Side-chain edits in an antibody Fv designed against PaREP2b

A phenylalanine near the end of a helix marks the site addressed here on PaREP2b from Pyrobaculum. The sequence used may represent one domain of the protein. All structures and binding outcomes are computed predictions, not measurements.

Target sequence: MSVIDPRDKHRFGEDATSLIYSHASATAKKHGVELVVESDYLRINGFEARRRDGVIEVDGITAEIDDEQWEAFITLALNHFVNTQQPPRGEALRQILFAIGATPRE

Starting Fv: VH: QVQLVQSGAEVKKPGASVKVSCKASGYTFTDAYIHWVRQAPGQGLEWMGYITLQVGLPKYNEKFKGKATMTSDTSASTAYMELSSLRSDDTAVYYCARQPQPETELDYWGQGTTVTVSS VL: DIVMTQSPSTLSASVGDRVTITCKASQSIDSYLAWYQQKPGKAPKLLISDASTLQSGVPSRFSGSGSGTEFTLTISSLQPDDFATYFCQQTYRETRTFGQGTKLEIK

Here is the predicted structure of the unmutated complex.
Amino acid sequence: MSVIDPRDKHRFGEDATSLIYSHASATAKKHGVELVVESDYLRINGFEARRRDGVIEVDGITAEIDDEQWEAFITLALNHFVNTQQPPRGEALRQILFAIGATPRE
Amino acid sequence: QVQLVQSGAEVKKPGASVKVSCKASGYTFTDAYIHWVRQAPGQGLEWMGYITLQVGLPKYNEKFKGKATMTSDTSASTAYMELSSLRSDDTAVYYCARQPQPETELDYWGQGTTVTVSS
Amino acid sequence: DIVMTQSPSTLSASVGDRVTITCKASQSIDSYLAWYQQKPGKAPKLLISDASTLQSGVPSRFSGSGSGTEFTLTISSLQPDDFATYFCQQTYRETRTFGQGTKLEIK
């Protein structure tokens, strides 16, 4: 069901991050999803997430997120959109944050 | 019923490495984290880190960065911890333990794996 | 890191005694605290979650209380099976920390 397997980063060696982001861009294009990815910013269609000083905030939910967790977040958020046609908000957001090792706060 | 079964005791010489396994059963492996906790002889519990199992992303106690490597094999429902460049003060019992949800307790523990490092 | 400090480090008591073990956090952890029991040669066993909630199968003589930075584990009437080492753990952060342990010995 997953379009992108976030574990693939650890299978491809030193350039796995580049491969994951290239794969995300190709997947977004294939499914007609607008994707903007930056080191501290993500947009998937109308859904936005920003990371400020290592803290992501979406809908009043915050979490400390390092660079590896951010990359995993991008991957899981895009997979969620592709699989459900819905933004990762509320419980879906909390499940993604748990999956990447982040602690959600409200 | 949830069960974590660890690999058997190991005796190693200084400079060697060891890989401890932790096989989970009785729950969906990727729904939880696996933590590693060590206990040196006569000492308390020392948290080493955890690995997220949906994405395979480890987080280490700073003390153990470069010493410990935590990995998983989802198809085998097994978590691993490898210790490198063993020294005598790495002699301890190593436990795996399950965290089932965010901010929750370590509710099930493996039986422990004794690693003895001696010349 | 959140430092967890237990007192006393060792406690001598007799069967039937009431004992109290204290755990102090270096910052507020609300009620996100667990207590574990460990007998020699065995893995730790979860006794109490969320500062005060007994795990299934734990005798009712065990109780936990506290919030913020100070927490207690109380055993109302010690039994022979209760002589063990007890650890607190904060569950507030995913980067866990344990107290140093309290060894409960027979007097």

Numbering runs sequentially along each chain rather than by an antibody scheme. Binder residues are labelled VH or VL, and all others belong to the target. Each round is compared with the reference, the best design so far, which is initially the starting Fv.

Round 1 tests VH L53→S, at a CDR-H2 leucine with no persistent target contact. The variant is predicted to be far less able to bind and cannot be placed reliably on the target. The contacts do not explain this, although the leucine may support its own loop.

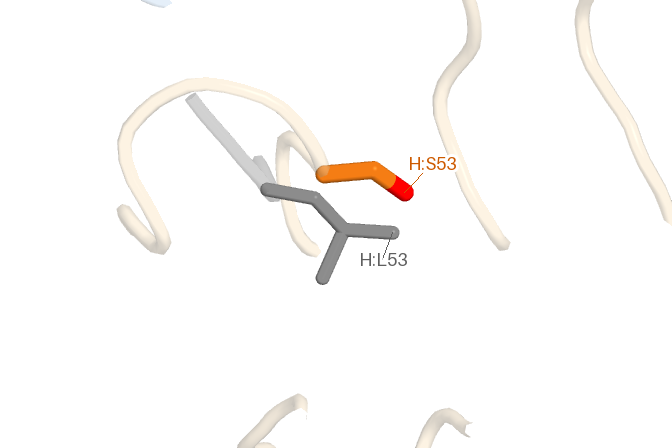
VH L53→S is shown with no target residue in range, the old side chain gray and the new one orange (target residues, where drawn, are blue). Each close-up shows one of several predicted models, with close polar atoms joined by dashes; the text follows the consensus of the predictions, so the two can differ.

Round 2 makes VL Y92→W in CDR-L3, where the tyrosine lies against R105 and hydrogen-bonds to it through the backbone. Predicted binding falls sharply against the reference. No dependable pose emerges, and the larger indole may not fit beside the arginine.

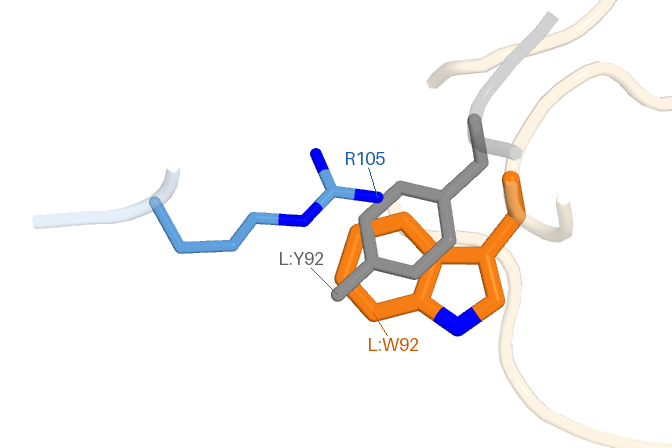
VL Y92→W is overlaid on the earlier pose beside target R105.

Round 3 introduces VH T52→Q at a CDR-H2 threonine that grazes A99, I100 and G101. The modelled complex seems more loosely bound, and its geometry is uncertain. Space at this helix end is probably too limited for glutamine.

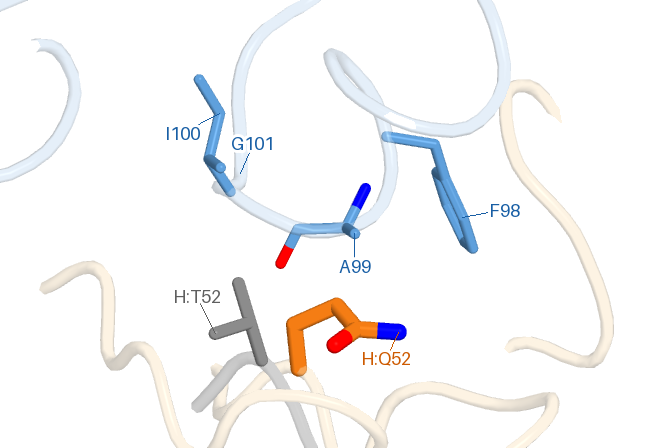
VH T52→Q is overlaid on the earlier pose with target F98, A99, I100 and G101.

In round 4, VH E103→D shortens a CDR-H3 glutamate that rests on T103 and forms a salt bridge with R105. The edit is expected to leave the Fv less able to bind. No reliable pose is available, but aspartate may reach R105 less easily.

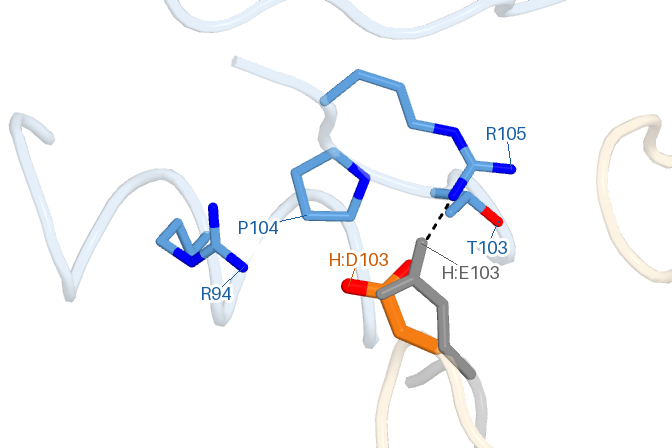
VH E103→D is shown with target R94, T103, P104 and R105.

Round 5 tests VH Y33→F in CDR-H1, where the tyrosine contacts F98 and G101 and hydrogen-bonds to their backbone. Computed binding is down relative to the reference, and the placement is unresolved. Phenylalanine lacks the hydroxyl, suggesting that a ring here depends on its polar anchor.

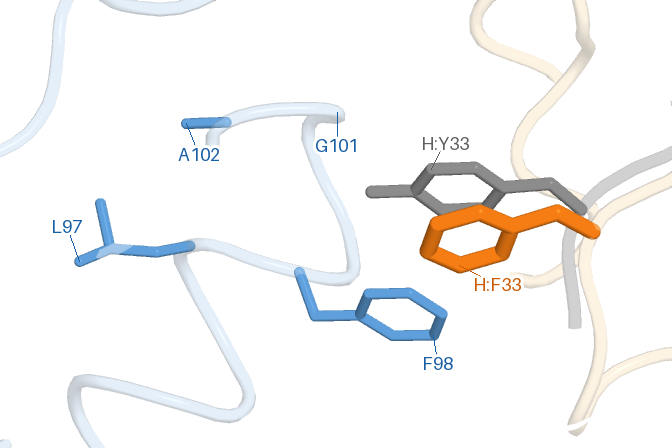
VH Y33→F is overlaid on the earlier pose with target L97, F98, G101 and A102.

Round 6, VH Y33→T, replaces the same partner of F98 and G101. The predicted complex seems about as tightly bound. Threonine touches F98 without the backbone bonds, VH Q99 joins it there, VH T52 settles against A99, and VH V55 moves from A99 to I100. VH E103 loses T103 and R105, so gains and losses plausibly cancel, and the reference stands.

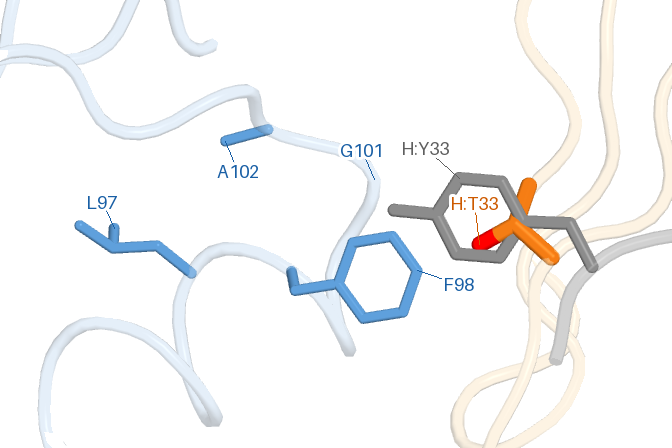
VH Y33→T is shown with target L97, F98, G101 and A102.

Round 7 makes VL R93→G at a CDR-L3 arginine close to the like-charged R105. The variant is predicted to bind less well and has no well-defined pose. Relief of repulsion would suggest the opposite, but glycine may make the loop too flexible.

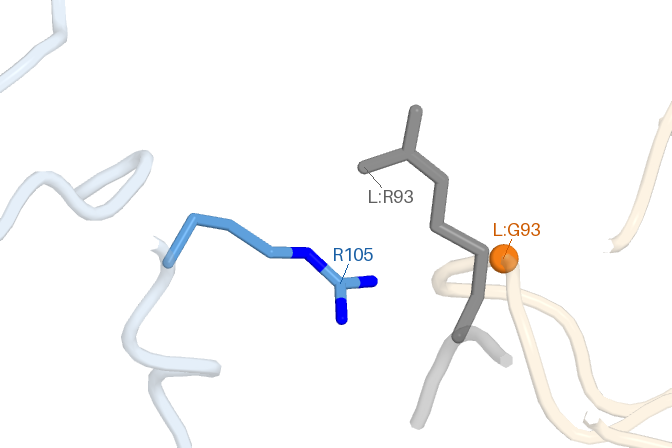
VL R93→G is overlaid on the earlier pose beside target R105.

Round 8 applies VH Y33→I to the tyrosine bonded to the backbone of F98 and G101. Predicted binding rises, and this variant becomes the reference. Isoleucine and VH Q99 press against F98, VH T52 takes over A99 from VH V55, and VH Y50 gains a hydrogen bond to Q69, while VH E103 again releases T103 and R105. A β-branched residue appears to allow a repacking that the aromatic rings do not, and isoleucine likely offers F98 more nonpolar surface than threonine does.

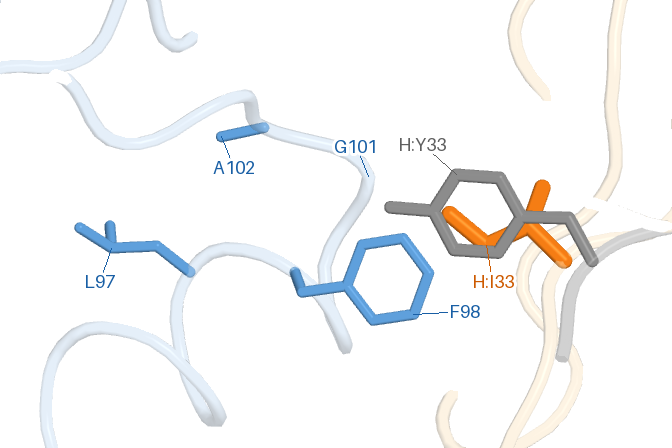
VH Y33→I is shown with target L97, F98, G101 and A102.

Round 9 tests VL Y32→N at a CDR-L1 tyrosine that now lies against R105. The modelled complex seems much more loosely bound, with no trustworthy arrangement. A small amide probably cannot replace the ring's broad surface.

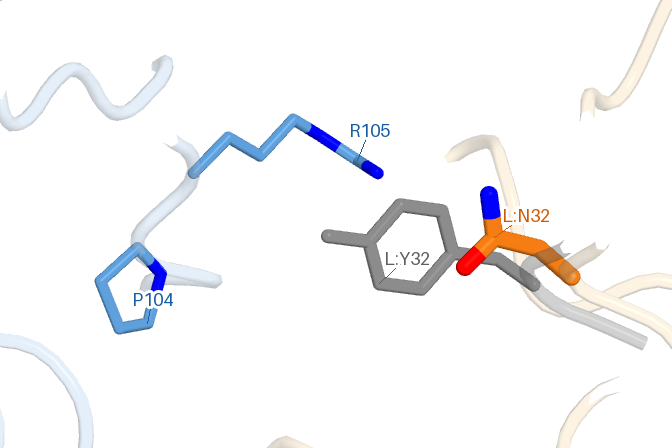
VL Y32→N is shown with target P104 and R105.

In round 10, VL E94→Q neutralizes a CDR-L3 glutamate that hydrogen-bonds to Q69. The variant is predicted to be far better able to bind and is carried forward. Glutamine keeps the Q69 bond and adds another to the backbone of E64, although VH Y50 loses its bond to Q69. The amide can donate as well as accept hydrogen bonds, and removing a negative charge likely helps near the acidic E64, D66 and E68.

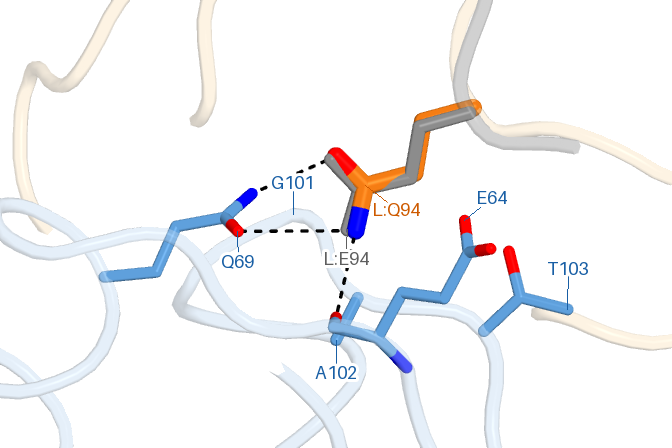
VL E94→Q is shown with target E64, Q69, G101, A102 and T103.

Round 11 introduces VH P102→R at a CDR-H3 proline resting on F98 and P104. Computed binding is up, and the edit joins the reference. Arginine forms a salt bridge with E91, VH Q101 meets F98, VH T52 hydrogen-bonds to the A99 backbone, and VH Y50 regains Q69. R105 loses its packing with VL Y32 and its bond to the VL T91 backbone. The new charge pair, perhaps helped by a less constrained loop, appears to outweigh these losses.

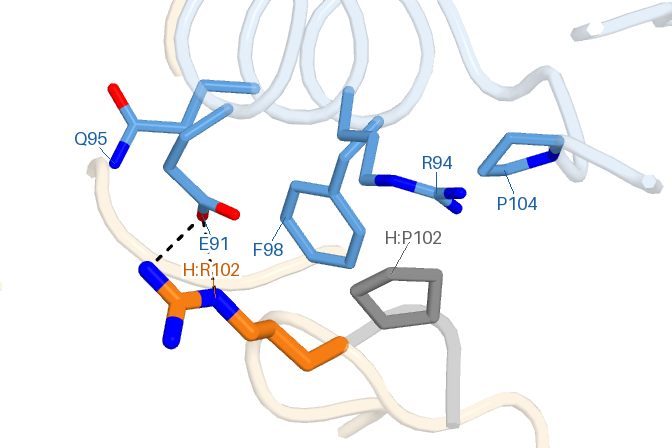
VH P102→R is shown with target E91, R94, Q95, F98 and P104.

Round 12 makes VH Y50→N in CDR-H2, where the tyrosine covers G101 and hydrogen-bonds to its backbone and to Q69. The predicted complex seems about as tightly bound, and the tyrosine is retained. Asparagine makes no lasting contact, so the contacts leave this tolerance unexplained.

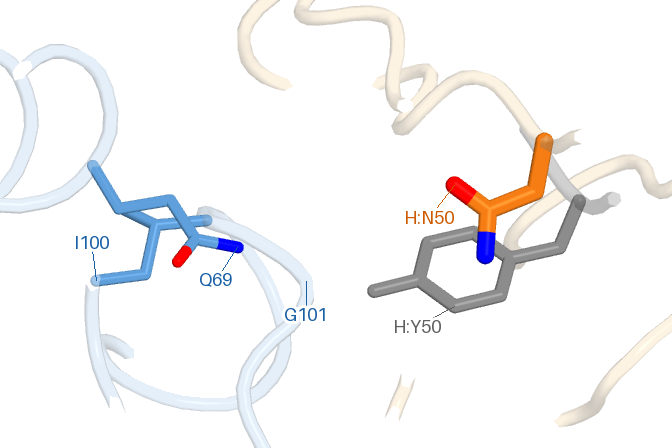
VH Y50→N is shown with target Q69, I100 and G101.

Round 13 tests VH D31→I at a CDR-H1 aspartate that only brushes F98. The edit is expected to leave the Fv less able to bind. Isoleucine finds no stable partner, and although VH R102 now leans on E91 and F98, VH I33 and VH Q99 leave F98 and VH T52 loses its bond to A99. The edit may disturb the neighbouring packing indirectly.

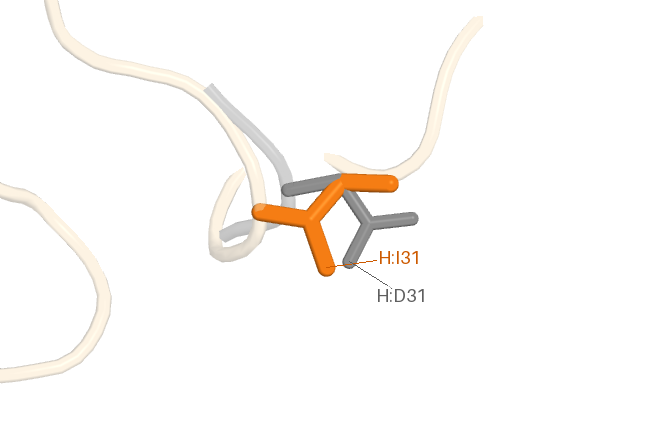
VH D31→I is shown with the old binder overlaid on the new pose and no target residue in range.

Round 14 applies VH E103→N to the CDR-H3 glutamate, which by now just skims F98. Predicted binding is roughly level with the reference, which is kept. Asparagine makes the same marginal contact. The contrast with round 4 may arise because the salt bridge to R105 is no longer there to lose.

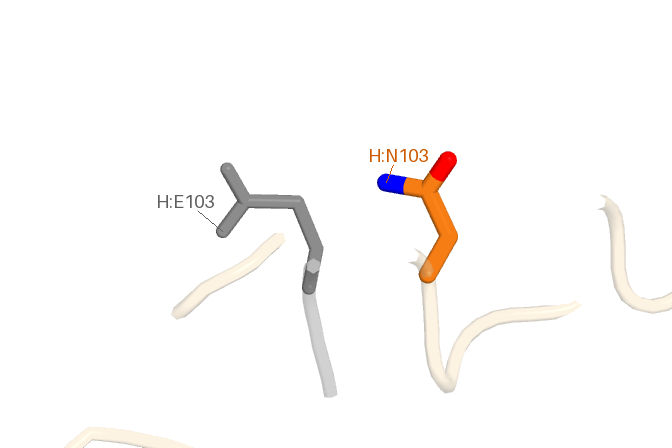
VH E103→N is shown with no target residue near enough to draw.

In round 15, VL Q94→T replaces the glutamine that hydrogen-bonds to Q69 and the E64 backbone. The modelled complex seems more loosely bound. Threonine holds neither partner, and the bond from VH Y50 to Q69 also goes. Neutrality alone appears insufficient without glutamine's reach.

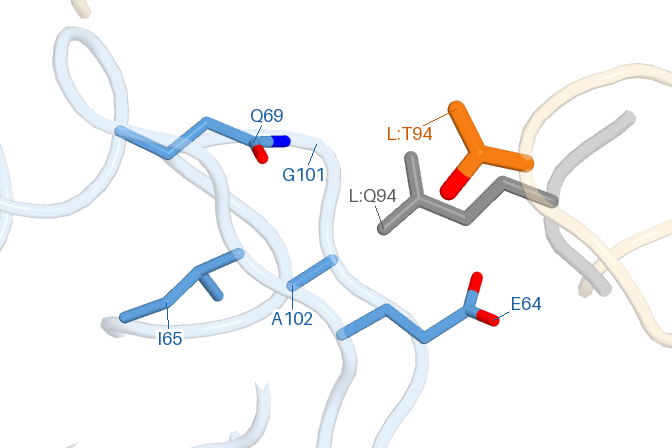
VL Q94→T is shown with target E64, I65, Q69, G101 and A102.

Round 16 makes VH V55→K at a CDR-H2 valine seated against L76 and A99. The variant is predicted to be far less able to bind. Lysine retains only L76, and VH Q99 trades F98 for a hydrogen bond to T103, while VH L57 meets I100 and VL Y32 returns to R105. The likely cost is a charge placed on a nonpolar patch.

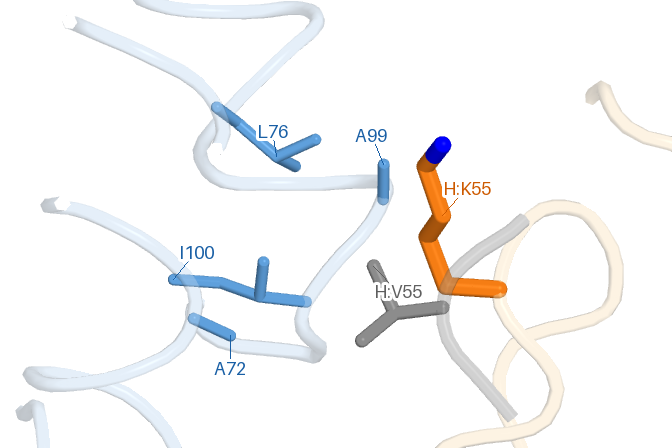
VH V55→K is shown with target A72, L76, A99 and I100.

The best design is the reference from round 11, VH Y33→I/VH P102→R/VL E94→Q. It is predicted to bind far better than the starting Fv, and its interface is modelled with confidence.

Final Fv: VH: QVQLVQSGAEVKKPGASVKVSCKASGYTFTDAIIHWVRQAPGQGLEWMGYITLQVGLPKYNEKFKGKATMTSDTSASTAYMELSSLRSDDTAVYYCARQPQRETELDYWGQGTTVTVSS VL: DIVMTQSPSTLSASVGDRVTITCKASQSIDSYLAWYQQKPGKAPKLLISDASTLQSGVPSRFSGSGSGTEFTLTISSLQPDDFATYFCQQTYRQTRTFGQGTKLEIK

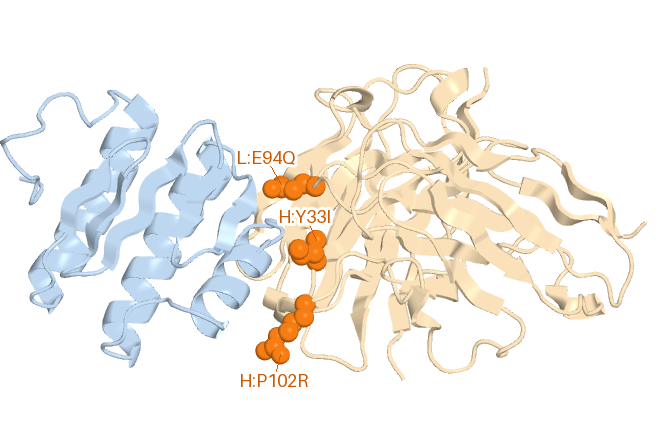
The final complex shows the target in pale blue, the binder in pale orange and the side chains that differ from the start as orange spheres.

The predictions favor a binder that packs compactly around F98 and A99 and matches the polar residues on either side. F98 is best served by a branched, nonpolar VH I33, supported by VH Q99 and VH Q101, while A99 suits a small VH T52 and a nonpolar VH V55. VL Q94 supplies a long, neutral amide for Q69 and the E64 backbone. Positive side chains meet the target's acids, pairing VH R102 with E91, VL R93 with E64 and the untested VH K59 with D66. Tyrosine is preferred at VL Y32 and VL Y92, beside T103 and R105, whereas VH Y50 and VH E103 each tolerate asparagine in the final design.

The same predictions argue against lysine on the patch formed by L76 and A99, an acidic or short residue in place of VL Q94, phenylalanine in place of VH I33, and added bulk at VH T52 or VL Y92. They also favor keeping VH L53 and VH D31, although neither makes much contact with the target.